A nanobody against a Rhodopseudomonas YCII-related protein

We began with a nanobody of 113 residues, sitting against a largely helical face of its target, a YCII-related domain-containing protein from Rhodopseudomonas. All the structures and binding effects I describe were computed rather than measured, and they could be mistaken.

The starting nanobody was: DVQLVESGGGLVQPGGSLRLSCAASESLIFFDSIAWYRQGPGEQRELVAVIAMFDATDYADSVKGRFTISRDNAKNMVYLLMSNLRPEDTAVYYCNRDPSSPWGQGTQVTVSS

The target was: MTDATKQKFLVLYLIPAAVVADWVKTDPAIREPEEQKMQAAWGKWMGEHAAMIVGTEVGGKTKRITASGVSDISNDIMLYSFVEAQSHEAAALAFKDHPHLQIPQSSIEVMLVKPMGGM

Computed backbone of the complex, before any changes:
Amino acid sequence: MTDATKQKFLVLYLIPAAVVADWVKTDPAIREPEEQKMQAAWGKWMGEHAAMIVGTEVGGKTKRITASGVSDISNDIMLYSFVEAQSHEAAALAFKDHPHLQIPQSSIEVMLVKPMGGM
Amino acid sequence: DVQLVESGGGLVQPGGSLRLSCAASESLIFFDSIAWYRQGPGEQRELVAVIAMFDATDYADSVKGRFTISRDNAKNMVYLLMSNLRPEDTAVYYCNRDPSSPWGQGTQVTVSS
């Protein structure tokens, strides 16, 4: 199916929900310059890694479904990407200096994914 | 510089709904914070709602549960959905990045029976 030298990964960009909630309450005079710096750093990083990026989307409102019913929640997933790389290690290393990691308590998870098959 | 243009205001009865639009002249990216403010007759301009990076939101206590801010980055739009409107919501509504940025003309919302 896919060439063995290219693998696909789900990349999760994580921040605790409480950190994001505090950020939105930050003085705009402090918040806006930091947001502009983050925008620029993301743009630079995305340009440098464009060949590996399949797509990136921002997470939104989340519902959790359990046997007990449906509830509204916040989770730590802020956005995700699908990327392609020659190995899991290569994919992970590409994110070593990702600007997301400048956010306190942030992390990035790179998960190998593959087709479910038949579907 | 991003220019922001408000629209969608109008006359509505108490309990009604309106959706305000904030159109950007340049691409909005999901890292930019945009907020809605309002100024009622004889009042100071006050913050109503903010949407920040990662679509984090916050609301003034007076509108929590009734107003919803959202954005559509593909259309360069930020919206304010106002439900269960009250006469006290009568104001000119503005969107802006922060209070030191130039204000647009705003859009008038009038809630009257």

Residues are numbered sequentially along each chain, not by an antibody scheme. In the binder's CDR1 loop, F30 lay against target V58 and L79, F31 met M38, Q39 and W42, and S33 hydrogen-bonded to R31 and E35. In CDR2, M53 rested on target W23, F54 reached I15, M78, L79 and I103, and V50, A52, A56 and D58 gathered around V24. In CDR3, R97 formed a salt bridge with target E32. A script made one change at a time to the best design so far, which I call the reference.

The first mutant was S33Q, and predicted affinity fell sharply relative to the starting design. The serine had hydrogen-bonded to target R31 and E35, and its backbone had also bonded to E35. With glutamine, the binder could not be placed reliably. Glutamine can make hydrogen bonds too, so the trouble may have been its length.

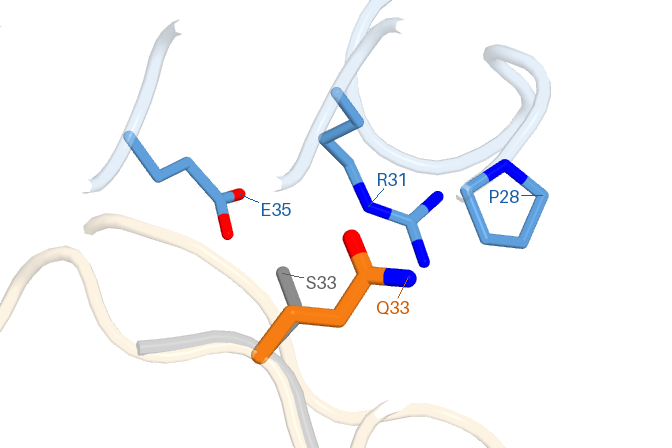
S33Q is laid onto the earlier design's pose near target P28, R31 and E35, with the old side chain gray, the new one orange and the target's residues blue. In every panel, a dashed line is a polar contact in that particular model; the text counts only contacts that most of the models share.

When introduced into the binder, D32L greatly improved modelled binding, and this mutant became the reference. The aspartate had only grazed target E35, Q36 and Q39, whereas leucine settled against them. Binder E26 and the backbone of S27 also gained hydrogen bonds to target Q39, though binder D58 stopped packing against K25. Like charges repel, so a plausible reason for the gain was the removal of an acid beside target E35.

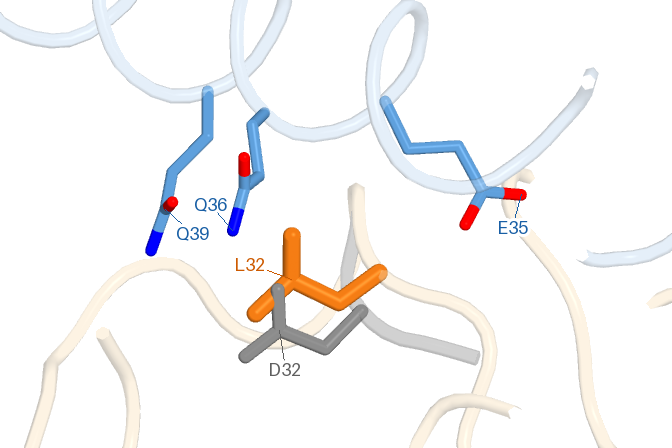
D32L is shown with target E35, Q36 and Q39.

R97H likely disfavored complex formation, and it was dropped. In the reference, the arginine lay along target E32, bonded to its backbone, and formed salt bridges with E32 and E35. Histidine traded all that for a hydrogen bond to target Q36. Being shorter and mostly uncharged, it was presumably a poorer partner for this acidic patch.

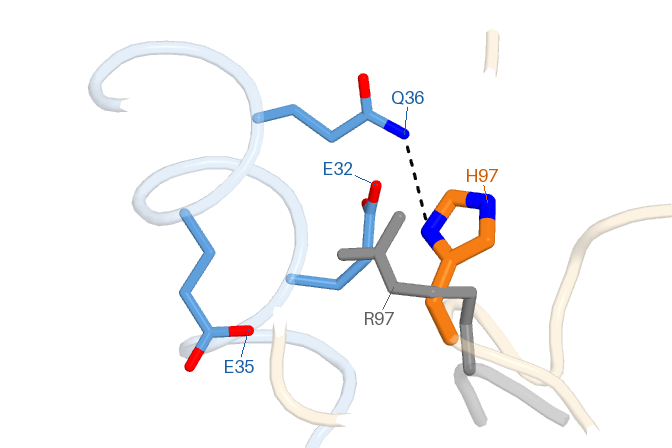
R97H is shown with target E32, E35 and Q36.

Following A56M, computed affinity was roughly maintained, so the reference kept its alanine. That alanine touched target V20 and V24, and methionine held those contacts while reaching A21 as well. There seemed to be room for a flexible side chain here, but little reward for it.

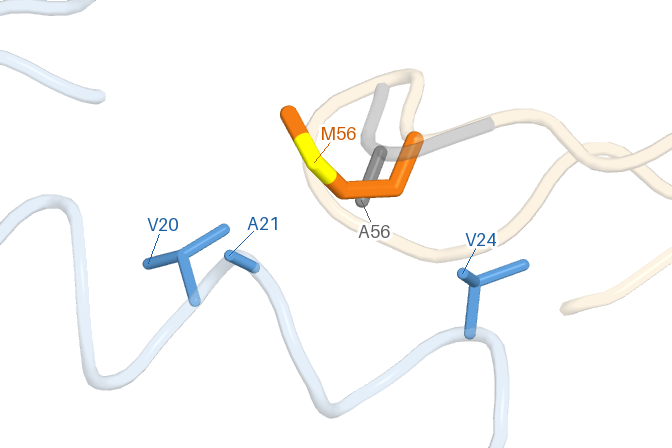
A56M is shown with target V20, A21 and V24.

Introducing L32Q had essentially no effect on predicted binding, and leucine stayed. Glutamine only brushed target E35, Q36 and Q39, where leucine had packed, and the bonds from binder E26 and S27 to Q39 disappeared, while binder D58 regained its contact with K25. That a neutral, loosely placed residue did as well suggested that shedding the negative charge had mattered more than leucine's packing.

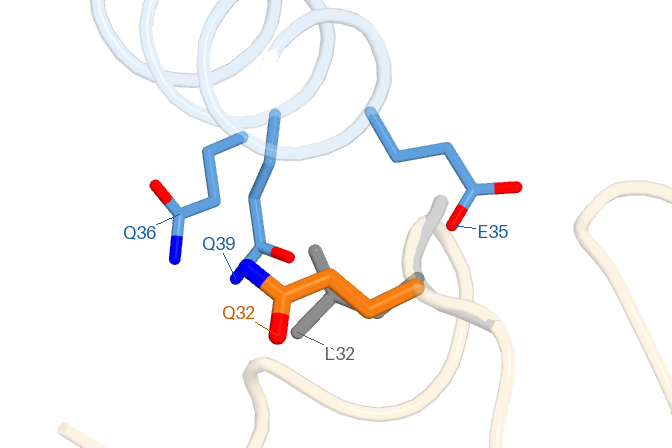
L32Q is shown with target E35, Q36 and Q39.

V50A was expected to disfavor the complex, and it was set aside. In the reference, the valine made only light contact with target V24 and R31, and alanine made no lasting contact at all. Such light contacts hardly explain the loss, although the valine may also have supported neighboring binder residues.

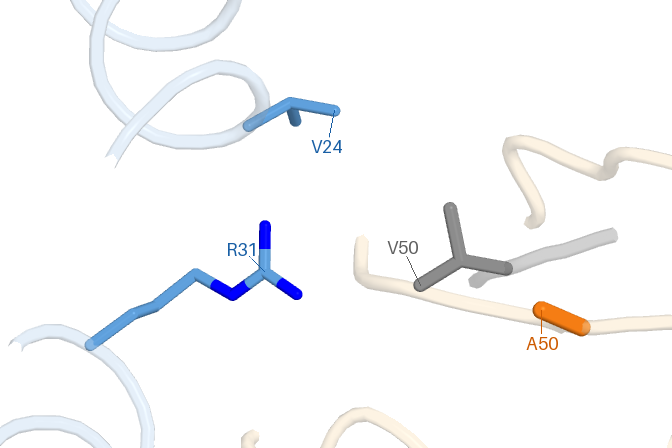
V50A is shown with target V24 and R31.

With L28Q, predicted affinity stayed about level, and the reference was unchanged. The leucine had skimmed target Q39 and G43. Glutamine made a backbone hydrogen bond to Q39, but binder E26 lost its own bond to that residue, so the gain and loss may have cancelled.

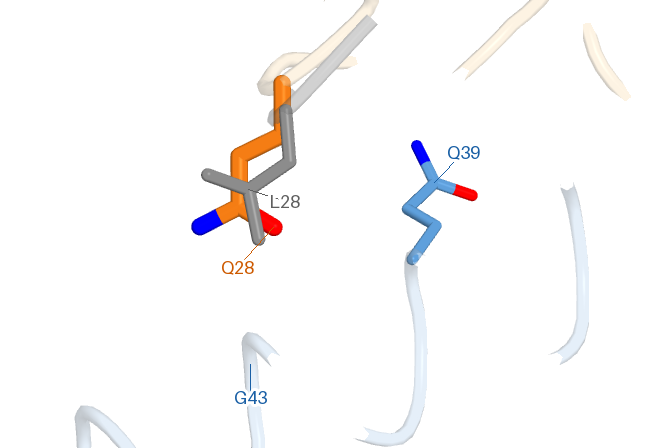
L28Q is shown with target Q39 and G43.

Placed in the binder, S33P severely impaired modelled binding and was discarded. The serine had packed against target R31 and bonded to R31 and E35, while the proline mutant gave no dependable arrangement of the complex. Proline has neither a hydroxyl nor a backbone amide hydrogen, so it probably could not sustain those bonds.

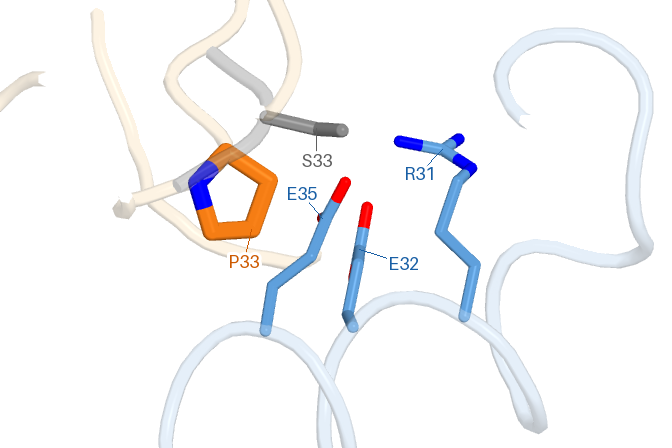
S33P is shown with target R31, E32 and E35.

L28G likely left complex formation about as it was, and it was not adopted. Leucine's faint contacts with target Q39 and G43 again gave way to a backbone bond to Q39, and binder E26 again lost its bond there. Since even glycine served, the side chain at this position appeared to contribute little.

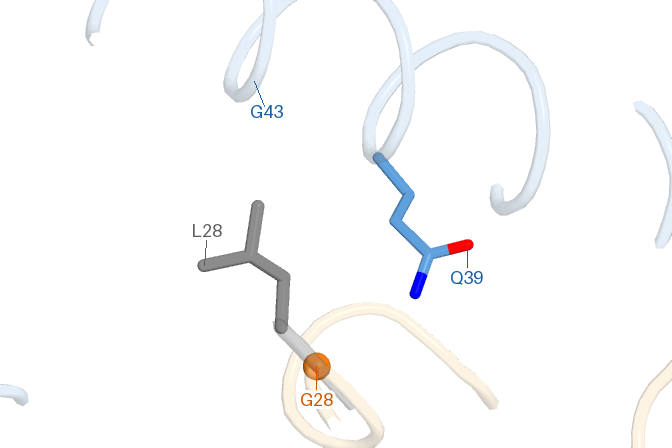
L28G is shown with target Q39 and G43.

Computed affinity after D98I was much the same, so the aspartate remained. Isoleucine preserved the contact with target P28 and removed a negative charge near target E32. Binder P99 and S100 picked up contacts with E32, and M53 gained a backbone bond to target E35. This all looked helpful, and the contacts did not explain why no benefit followed.

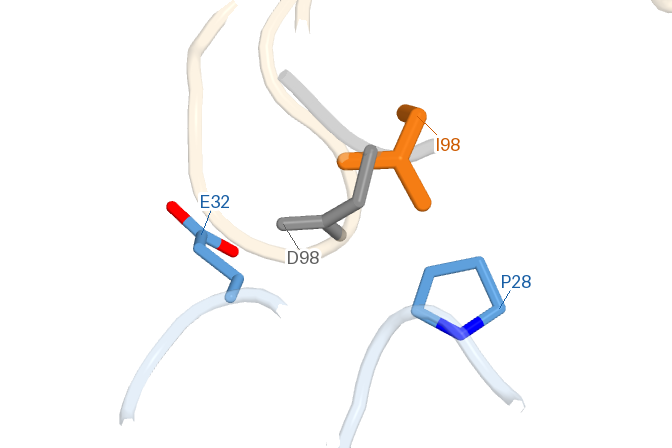
D98I is shown with target P28 and E32.

When S33I was introduced, predicted binding suffered badly, and the reference stood. Isoleucine leaned on target V24 and R31 but made none of the serine's hydrogen bonds to R31 and E35. The surroundings shifted too: binder M53 left target W23 for V20 and M78, L32 lost Q36, and A56 lost V24. Apparently, new hydrophobic contacts could not replace a small polar residue at this spot.

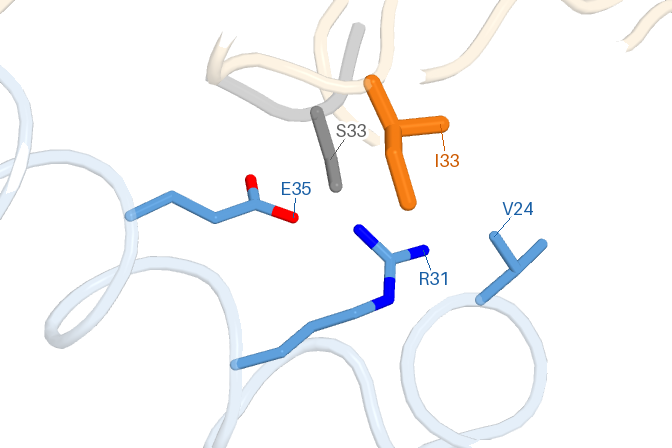
S33I is shown with target V24, R31 and E35.

S33F was predicted to disfavor complex formation strongly, and it was rejected. No trustworthy placement of the binder emerged, so there were no new contacts to read. I would infer that a bulky ring with no hydroxyl was ill suited to the space where serine had bonded to target R31 and E35.

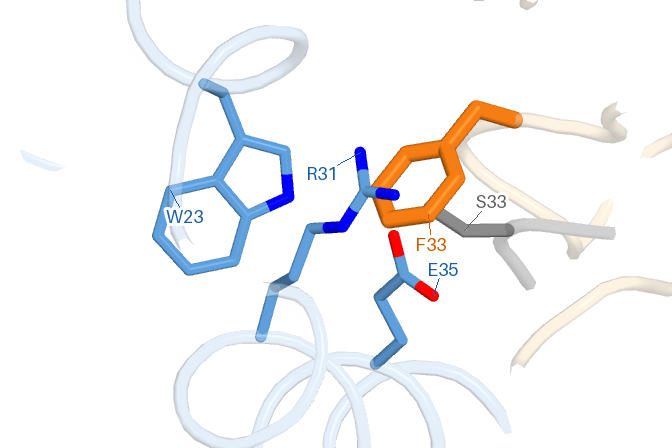
S33F is shown with target W23, R31 and E35.

Following A56Y, expected affinity decreased, and alanine was retained. Where alanine had touched target V20 and V24, tyrosine lay against A17, V20 and A21. Methionine had kept V24 and done no harm, so the rigid ring's departure from V24 may have been the cost.

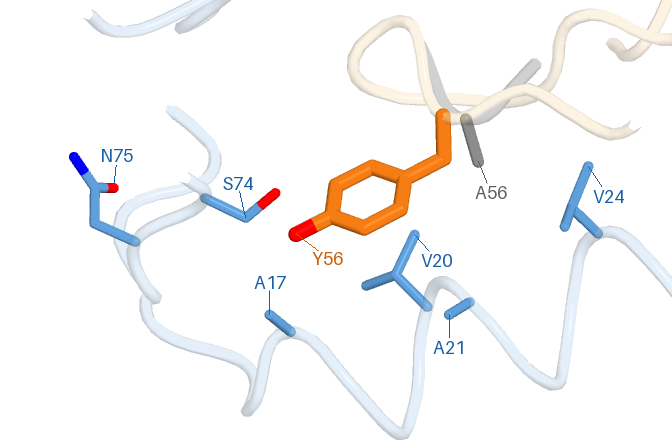
A56Y is shown with target A17, V20, A21, V24, S74 and N75.

Introducing A56P improved predicted binding, and this mutant, which also carried D32L, became the reference. Proline touched target V20 and V24 just as alanine had, and binder M53 gained a backbone hydrogen bond to target E35. That bond had also appeared with D98I without benefit, so it was probably not the whole explanation. Proline restricts the backbone, and it may have steadied CDR2 in a suitable shape while preserving the V24 contact.

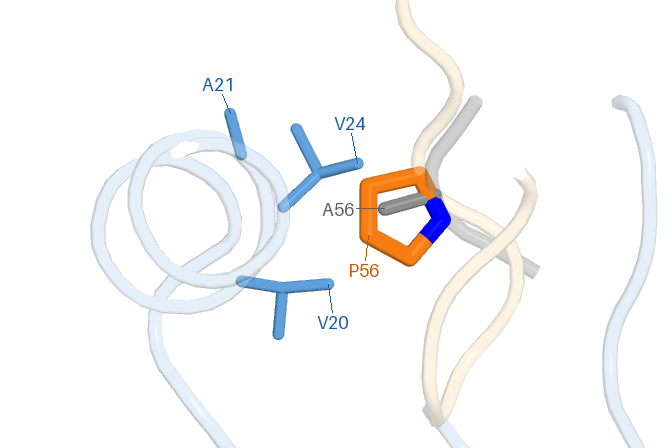
A56P is shown with target V20, A21 and V24.

S33D likely disfavored the complex by a wide margin against this new reference, and serine stayed. In place of the serine's bonds to target R31 and E35, there was no credible bound structure to inspect. Aspartate might in principle pair with R31, but it would also bring extra bulk and a negative charge up to E35.

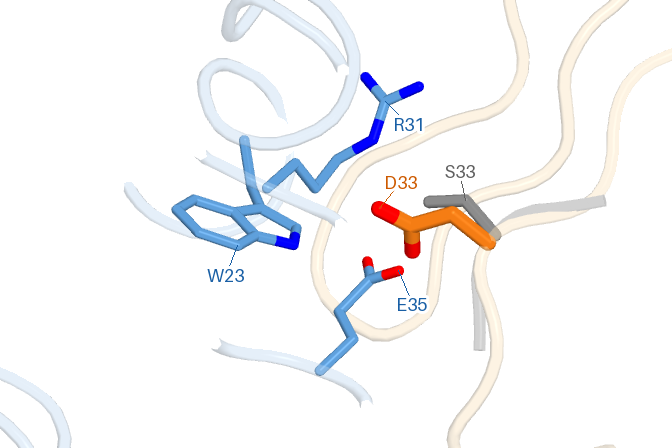
S33D is laid onto the earlier design's pose near target W23, R31 and E35.

Modelled affinity was about maintained after D98T, which was not carried forward. Threonine kept the aspartate's contact with target E32 without the like charge, but lost the contact with P28. Together with the isoleucine result, this suggested that the charge at binder position 98 mattered little.

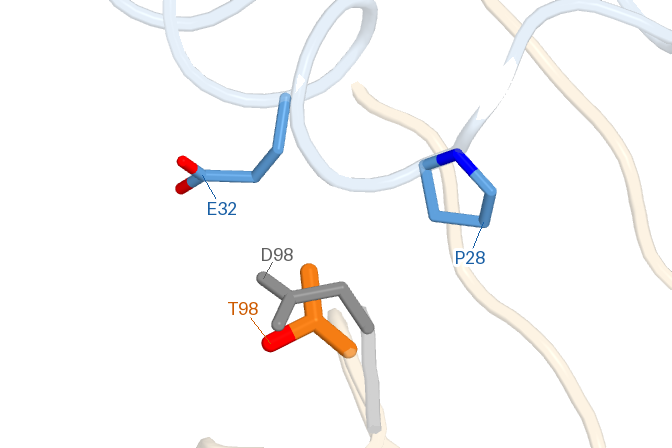
D98T is shown with target P28 and E32.

When put into the reference, L32D greatly impaired predicted binding, so leucine was kept. Its packing against target E35, Q36 and Q39 shrank to glancing contacts with E35 and Q39. Binder E26 and S27 lost their bonds to Q39, and S33 no longer packed against target R31. This return to the starting residue supported the idea that an acid is unwelcome beside target E35.

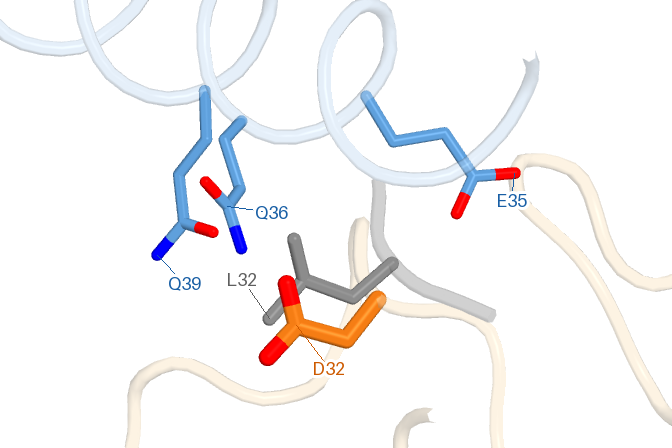
L32D is shown with target E35, Q36 and Q39.

The best design overall therefore carried D32L and A56P. It was predicted to bind far better than the starting nanobody, and its interface was modelled with confidence.

Its sequence was: DVQLVESGGGLVQPGGSLRLSCAASESLIFFLSIAWYRQGPGEQRELVAVIAMFDPTDYADSVKGRFTISRDNAKNMVYLLMSNLRPEDTAVYYCNRDPSSPWGQGTQVTVSS

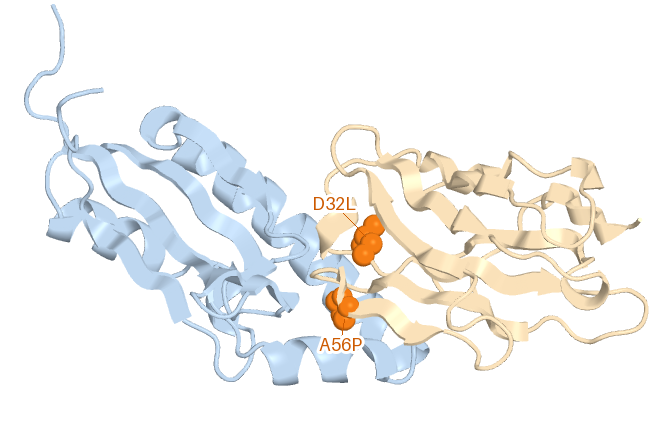
The whole final complex is shown with the target pale blue, the binder pale orange, and the side chains changed by D32L and A56P as orange spheres.

So what does this target want from a binder? Along the target helix bearing R31, E32, E35 and Q39, the predictions favored a small, hydrogen-bonding serine at binder position 33, where every replacement tried fared far worse. They favored an uncharged residue at 32, with leucine and glutamine about equal, and the long, positive arginine over histidine at 97. Near target V20 and V24, they preferred proline at binder position 56 and valine over alanine at 50. Binder F30, F31, M53 and F54 supplied hydrophobic packing in both the starting and final models, though they were never varied, while positions 28 and 98 tolerated the changes tried. The predictions argued against a tyrosine ring at 56 and, most strongly, against an acid at 32 or anything bulkier than serine at 33.